Nanobody mutations against a Nocardia alpha-L-rhamnosidase C-terminal domain-containing protein

The target was an alpha-L-rhamnosidase C-terminal domain-containing protein from Nocardia.

Target sequence: MHQVERGATTIWETWDAYDDHGRGKGSHNHYAFGAVAQWLIEGIVGISPAEPGYRVVRVQPLVGGGITHAAATITTPFGRARSSWRLHGDRVELEVTIPPGATGDVRLGDGRAERVGSGAHGFEWKTG

Starting nanobody, numbered sequentially along the chain: EVQLVESGGGLVQAGGSLRLSCVASGITIRNHIMAWYRQPPGNERDWVATIFGGITGYADSVKGRFTVSRDNAKNTLYLQMNSLEPEDTATYYCWDLNNQIWGQGTLVTVSS

Here is the predicted structure of the unmutated complex.
């Protein structure tokens, strides 16, 4: 398994990806150039601000589509926030780190919504 | 009401081609991660292809034969299937990863 490390972002995949011009990216996901990085962070890893300035950090990973794990760390005004998930069969494991002074709004794939304080938090659910 | 409706399945001989469609209503799929899955008779559902933004990805078993695409103006996802083999026989499902919504499926049967 190969990791792509981009500014403290690590994304793991099990499929080849092609850009708009048909260029292959190999058998592991290599996020495409430019604007796709924002998609990966906010979409697949699921980190976004629920309030301006990241006072509330939204974590809502999008799991599936041939992608079996993804992680990103971003820098916020409150410090570093991280989301890391992994899919094994039908089971997802999610680890979330929320910086001091911020809260997390964690949206799980089974429909649960969890509000968490700073620090490290773990979650698990089954895919439908 | 959010719905994904697949169509375009049918009986086709090995070596043939088929184009599946998945029309979305109640949501706009432009910025969504959309996928095709298939379920062979008596087996579990398998990932086939995914599209998000300008990026596509494929399972090893279909690379070079299948192409996923999207028409945002028609809110429709497509799967072009070429060089079909009997092993491609399955019910094909469209999936919106963002909303976790499945379509009803369309049956593809590939005969020898």
């Amino acid at each position: 398994m190969h990791q792509v490390e981009r500014g403290a972002t690590t994304i793991w995949e099990t499929w080849d990806a092609y850009d708009d011009h048909g260029r292959g990216k190999g058998s592991h996901n290599h996020y495409a150039f430019g604007a796709v990085a924002q998609w990966l962070i906010e979409g697949i890893v699921g980190i976004s601000p629920a309030e301006p300035g990241y006072r509330v950090v939204r974590v809502q990973p999008l799991v599936g589509g041939g992608i079996t794990h993804a992680a990103a760390t971003i820098t916020t005004p409150f410090g570093r926030a991280r989301s890391s998930w992994r899919l094994h069969g039908d089971r997802v494991e999610l680890e979330v780190t929320i910086p001091p002074g911020a809260t997390g709004d964690v949206r799980l794939g089974d429909g649960r919504a969890e509000r968490v304080g700073s620090g490290a938090h773990g979650f698990e659910w089954k895919t439908g | 009401e959010v719905q994904l409706v697949e169509s375009g399945g049918g009986l086709v001989q090995a070596g043939g081609s088929l184009r599946l469609s998945c029309v979305a209503s109640g949501i706009t799929i432009r910025n969504h991660i959309m996928a095709w899955y298939r379920q062979p008779p008596g087996n579990e559902r398998d990932w086939v292809a995914t599209i998000f933004g300008g990026i596509t990805g494929y399972a090893d078993s279909v690379k070079g034969r299948f192409t996923v695409s999207r028409d945002n103006a028609k809110n429709t996802l497509y799967l072009q299937m070429n060089s079909l083999e009997p092993e491609d026989t399955a019910t094909y499902y469209c999936w919106d990863l963002n909303n976790q919504i499945w379509g009803q499926g369309t049956l593809v049967t590939v005969s020898s």

All structures and binding effects reported here were predicted by computation, and none was measured.

Trial 1. G54D+I55V+G57F+L97M altered CDR2 and CDR3. Both glycines had only grazed the target, while Ile55 lay against target Trp15, Ala17 and Val36, and Leu97 against target Leu62, Val63 and Gly64. The combination improved predicted binding and was kept. In a shifted pose, Phe57 reached target Lys25 and Ile67, Met97 retained leucine's partners, and Asp54 and Val55 made no lasting contact. The added aromatic surface may have helped, although no mutation was isolated.

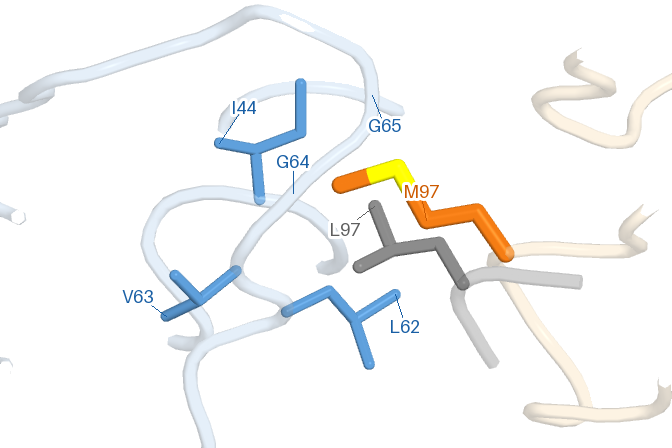
L97M is shown near target Leu62, Val63 and Gly64, with the old side chain gray, the new one orange and target residues blue. Dashes in these pictures mark polar contacts in a single prediction; some don't hold up in repeat predictions, and the text doesn't count them.

Trial 2. T50V replaced a CDR2 threonine that rested on target loop residue Gly65 and hydrogen-bonded to its backbone. The change greatly decreased predicted affinity and was dropped. No reliable pose emerged. Valine resembles threonine in shape but lacks its hydroxyl, suggesting that the hydrogen bond was important.

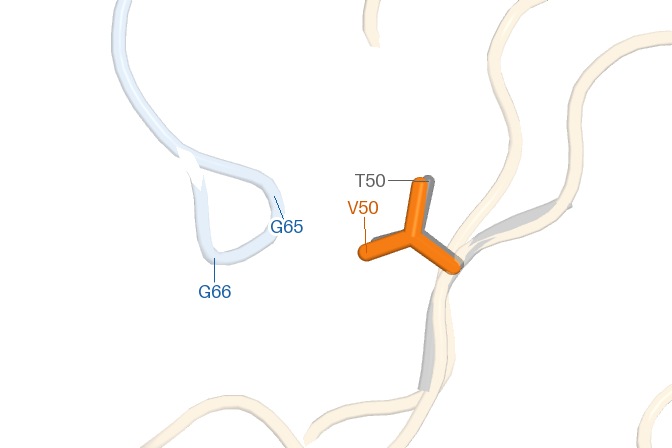
T50V is overlaid on the earlier pose beside target Gly65 and Gly66.

Trial 3. I33M+V55I was built from the best design so far, in which CDR1 Ile33 touched target Ile44 and Val55 had no stable partner. The variant was predicted to be much the stronger binder and was kept. The binder moved, with Met33 spanning target Ile44 and Leu62 and Ile55 meeting target Trp39. Flexible methionine plausibly fitted this hydrophobic patch better than branched isoleucine.

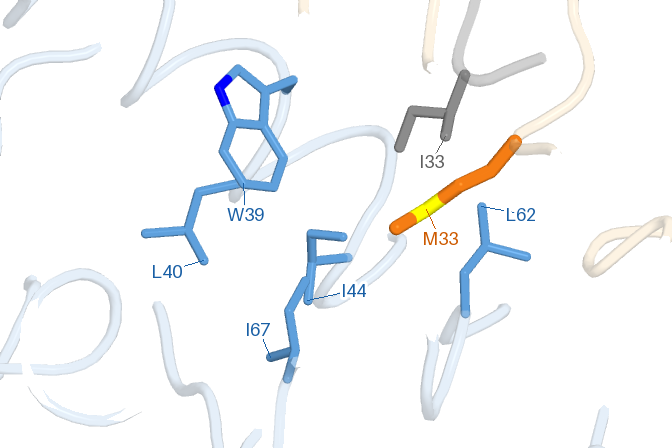
I33M is shown with target Trp39, Ile44 and Leu62.

Trial 4. I55V shortened the side chain touching target Trp39. Computed binding came out stronger than for the best design so far, and valine was retained. After a shift, Val55 and binder Phe52 both contacted target Leu40, perhaps because the smaller residue let CDR2 settle against that helix. This design differed from that of trial 1 only by I33M, isolating methionine as beneficial.

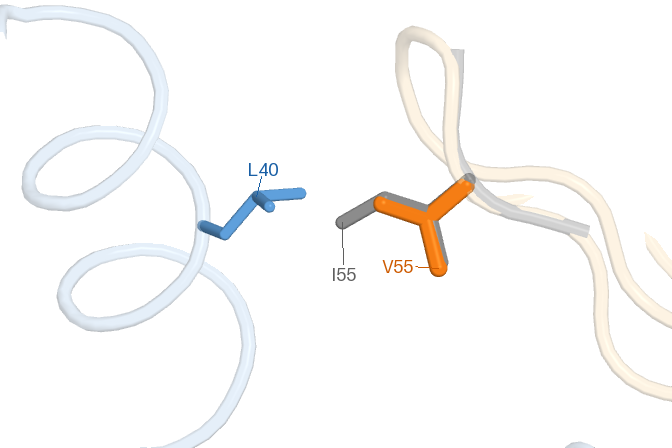
I55V is shown beside target Leu40, with the old binder overlaid on the new pose.

Trial 5. N31R+N98L replaced Asn31 in CDR1, which grazed target Trp39, and Asn98 in CDR3, which lay against target Leu62. The pair seemed to diminish modelled affinity sharply and was discarded. Arg31 only brushed target Ala32, and Leu98 met target Trp39. The accompanying shift separated binder Met33 from target Leu62 and binder Phe52 from target Gly43 and Ile44, which probably outweighed the contacts gained.

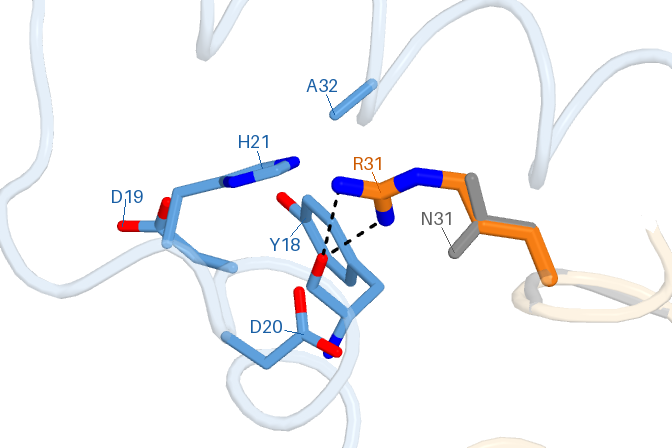
N31R is shown near target Asp19, Asp20 and Ala32, with the old binder overlaid on the new pose.

Trial 6. T50K+F52Q+G53A+M97V changed Thr50, bonded to target Gly65, and Phe52, nestled among target Trp39, Leu40, Gly43, Ile44 and Leu62. Gly53 had skimmed target Trp39, and Met97 had covered target Leu62, Gly64 and Gly65. The binder's predicted hold was far weaker, and the variant was dropped. It could not be placed reliably, possibly because both the threonine hydroxyl and the aromatic ring were gone.

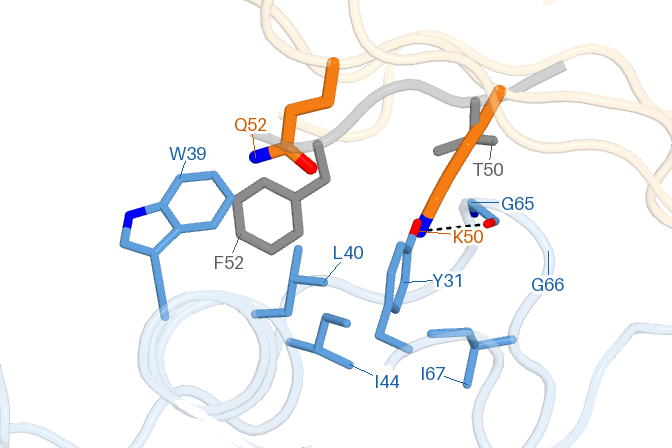
F52Q and T50K are shown with target Trp39, Leu40, Ile44 and Gly65.

Trial 7. M33H+V55Y put rings where Met33 had touched target Leu62 and Val55 had touched target Leu40. The pair worsened predicted binding and was not kept. His33 contacted target Trp39, Gly43 and Leu62, and Tyr55 reached target Asn29. These more polar rings may have displaced the binder, whose Phe52 and Asn98 both left target Leu62.

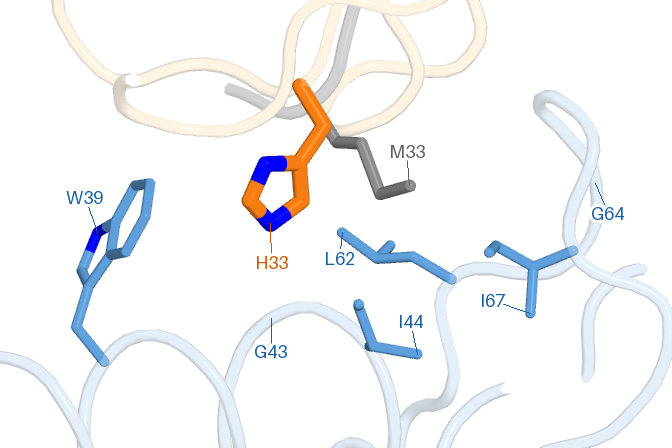
M33H is shown with target Trp39, Gly43 and Leu62.

Trial 8. A35V+T50I+F52S+G53S altered Ala35 and Thr50, both beside target Gly65, together with Phe52 on the hydrophobic patch and Gly53 near target Trp39. The change greatly decreased computed affinity and was rejected. No dependable pose was found. Isoleucine cannot supply threonine's hydrogen bond and serine offers little nonpolar surface, so either could have contributed.

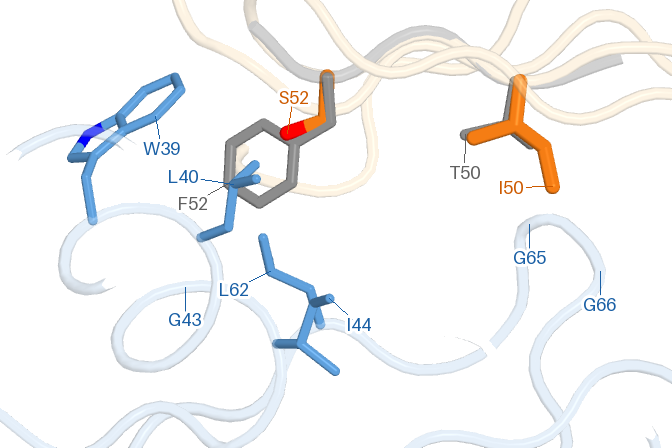
F52S and T50I are overlaid on the earlier pose near target Trp39, Ile44 and Gly65.

Trial 9. V55I+F57G was built from the best design so far, where Val55 contacted target Leu40 and Phe57 contacted target Ile67. It was the weaker binder in the prediction and was set aside. Ile55 moved to target Trp15, Gly57 had no stable partner, and binder Phe52 lost target Leu40, Ile44 and Leu62. The missing ring may have been bracing CDR2, though isoleucine had also trailed valine in trial 4.

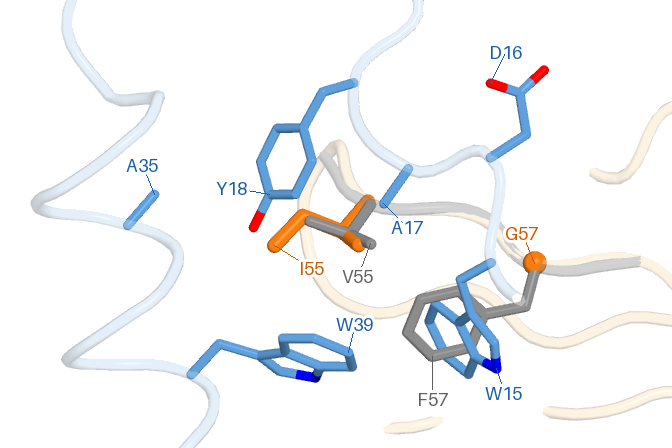
V55I+F57G is shown near target Trp15 and Trp39, with the old binder overlaid on the new pose.

Trial 10. N31H+A35T+T50F+F52T replaced Asn31 and Ala35, which brushed target Trp39 and Gly65 respectively, along with the hydrogen-bonding Thr50 and the well-packed Phe52. Predicted binding came out far weaker than for the best design so far, which stayed in place. The pose was uncertain. Phenylalanine at position 50 may have crowded the target's glycine loop, while Thr52 was probably too small for the patch.

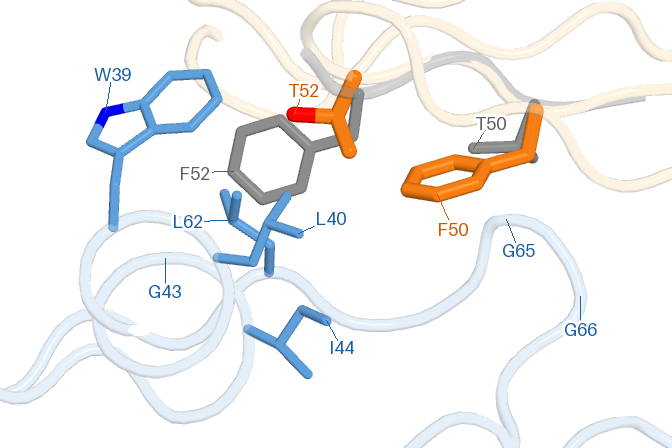
F52T and T50F are overlaid on the earlier pose near target Leu40, Leu62 and Gly65.

Trial 11. N31K+F57Y changed Asn31, at the edge of target Trp39, and Phe57, against target Ile67. The pair seemed to diminish predicted affinity and was dropped. Lys31 found no lasting partner, while Tyr57 contacted target Gly66 and Ile67 and hydrogen-bonded to the target Gly65 backbone. That bond apparently did not offset a shift that took binder Phe52 off target Leu40, Gly43 and Ile44.

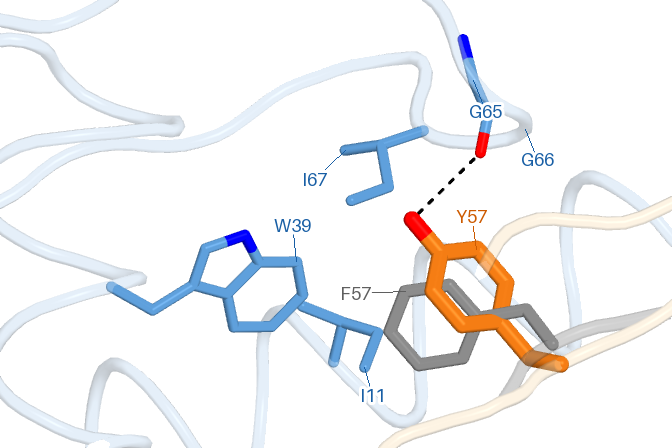
F57Y is shown with target Gly65, Gly66 and Ile67, with the old binder overlaid on the new pose.

Trial 12. T50V+F52E+G53R+F57D replaced the CDR2 residues facing target Gly65, the hydrophobic patch, target Trp39 and target Ile67, respectively. The binder's modelled hold was far weaker, and the variant was discarded. No trustworthy pose resulted. T50V had been damaging alone, and placing charges against nonpolar surface probably added to the cost.

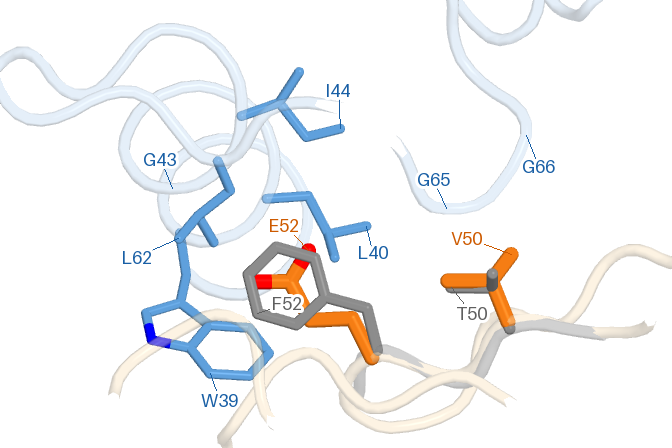
F52E and T50V are overlaid on the earlier pose near target Trp39, Leu62 and Gly65.

Trial 13. F52Y added a hydroxyl to the ring lying among target Trp39, Leu40, Gly43, Ile44 and Leu62. The mutation left predicted binding about the same and was not adopted. Despite a shift, Tyr52 retained all those partners except target Gly43, suggesting that the ring mattered and the hydroxyl was merely tolerated.

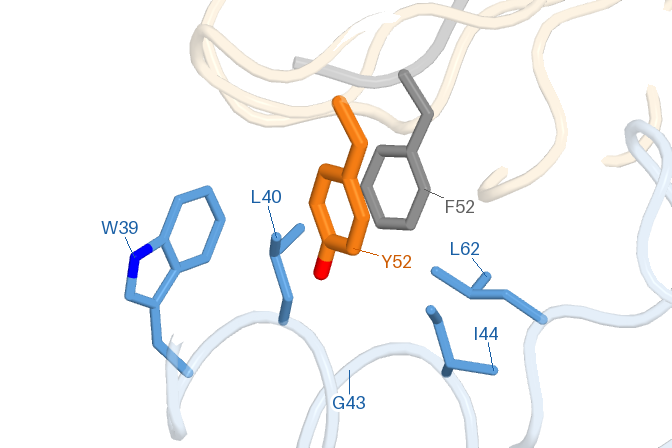
F52Y is shown with target Trp39, Leu40, Gly43, Ile44 and Leu62.

Trial 14. N31G+F52I replaced that same ring and the asparagine skimming target Trp39. The change decreased predicted affinity and was rejected. Gly31 made no stable contact, and Ile52 reached only target Trp39. A smaller, branched side chain probably could not span the patch, although the two mutations were not separated.

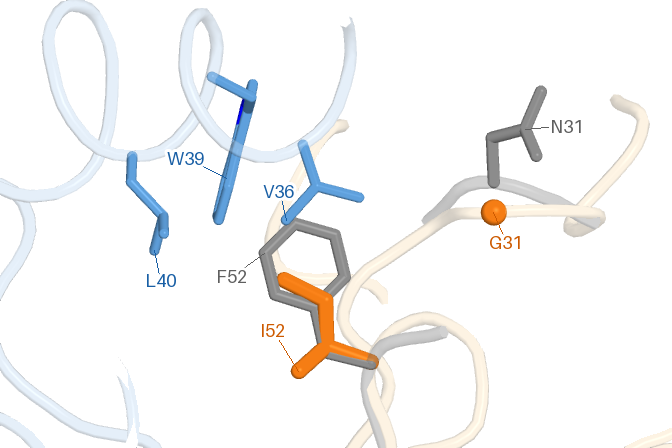
F52I and N31G are shown near target Val36, Trp39 and Leu40, with the old binder overlaid on the new pose.

Trial 15. F57W+W95Y was built from the best design so far, in which Phe57 rested on target Ile67 and CDR3 Trp95 grazed target Val63 and Gly65. It was predicted to be the stronger binder and was kept. In the adjusted pose, Trp57 bridged target Leu40 and Ile67 and hydrogen-bonded to the target Gly65 backbone. Tyr95 had no lasting contact, and binder Met97 regained target Val63. The indole's combination of broad surface and a hydrogen-bond donor offered a likely explanation, but W95Y may have contributed.

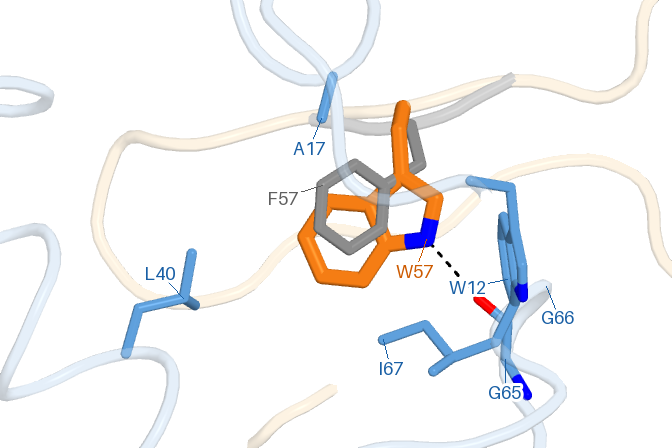
F57W is shown with target Leu40, Gly65 and Ile67, with the old binder overlaid on the new pose.

Trial 16. M33I+D54G+V55G+W57F changed Met33 on target Leu62, the unengaged Asp54, Val55 (now on target Tyr18) and the bridging Trp57. Computed binding came out far weaker than for the best design so far, and the variant was dropped. It could not be positioned with confidence. Losing methionine and the indole probably hurt, and the added glycines may have loosened CDR2.

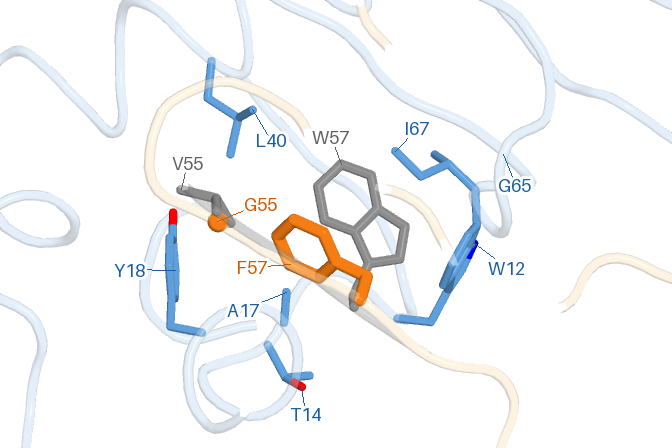
W57F and V55G are overlaid on the earlier pose near target Tyr18, Leu40, Gly65 and Ile67.

The best design overall came from trial 15 and carried I33M+G54D+I55V+G57W+W95Y+L97M. It was predicted to bind far better than the starting nanobody, with a confidently modelled interface.

Final sequence: EVQLVESGGGLVQAGGSLRLSCVASGITIRNHMMAWYRQPPGNERDWVATIFGDVTWYADSVKGRFTVSRDNAKNTLYLQMNSLEPEDTATYYCYDMNNQIWGQGTLVTVSS

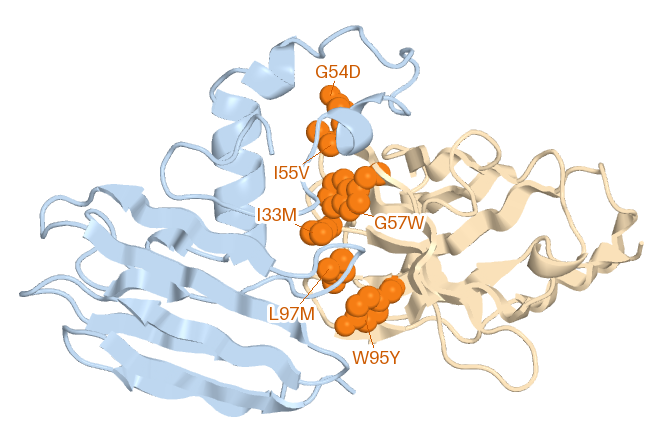
The final complex is shown with the target pale blue, the binder pale orange and side chains that differ from the start as orange spheres.

The predictions favored a binder that hydrogen-bonded to the target's glycine loop while covering the adjacent hydrophobic patch. Binder Thr50, Trp57 and the unmutated framework residues Tyr37 and Trp47 all bonded to the target Gly65 backbone, and every variant lacking Thr50 fared far worse. The patch around target Trp39, Leu40, Ile44 and Leu62 was best served by phenylalanine or tyrosine at binder position 52, with methionine at 33 and compact valine at 55. Tryptophan at 57, reaching target Ile67, and methionine at 97, lying along the loop, were also favored, though only tested alongside other mutations. The predictions argued against removing the Thr50 hydroxyl, against small or charged residues at 52 and 57, and against new contacts that came at the cost of drawing Phe52 off the patch.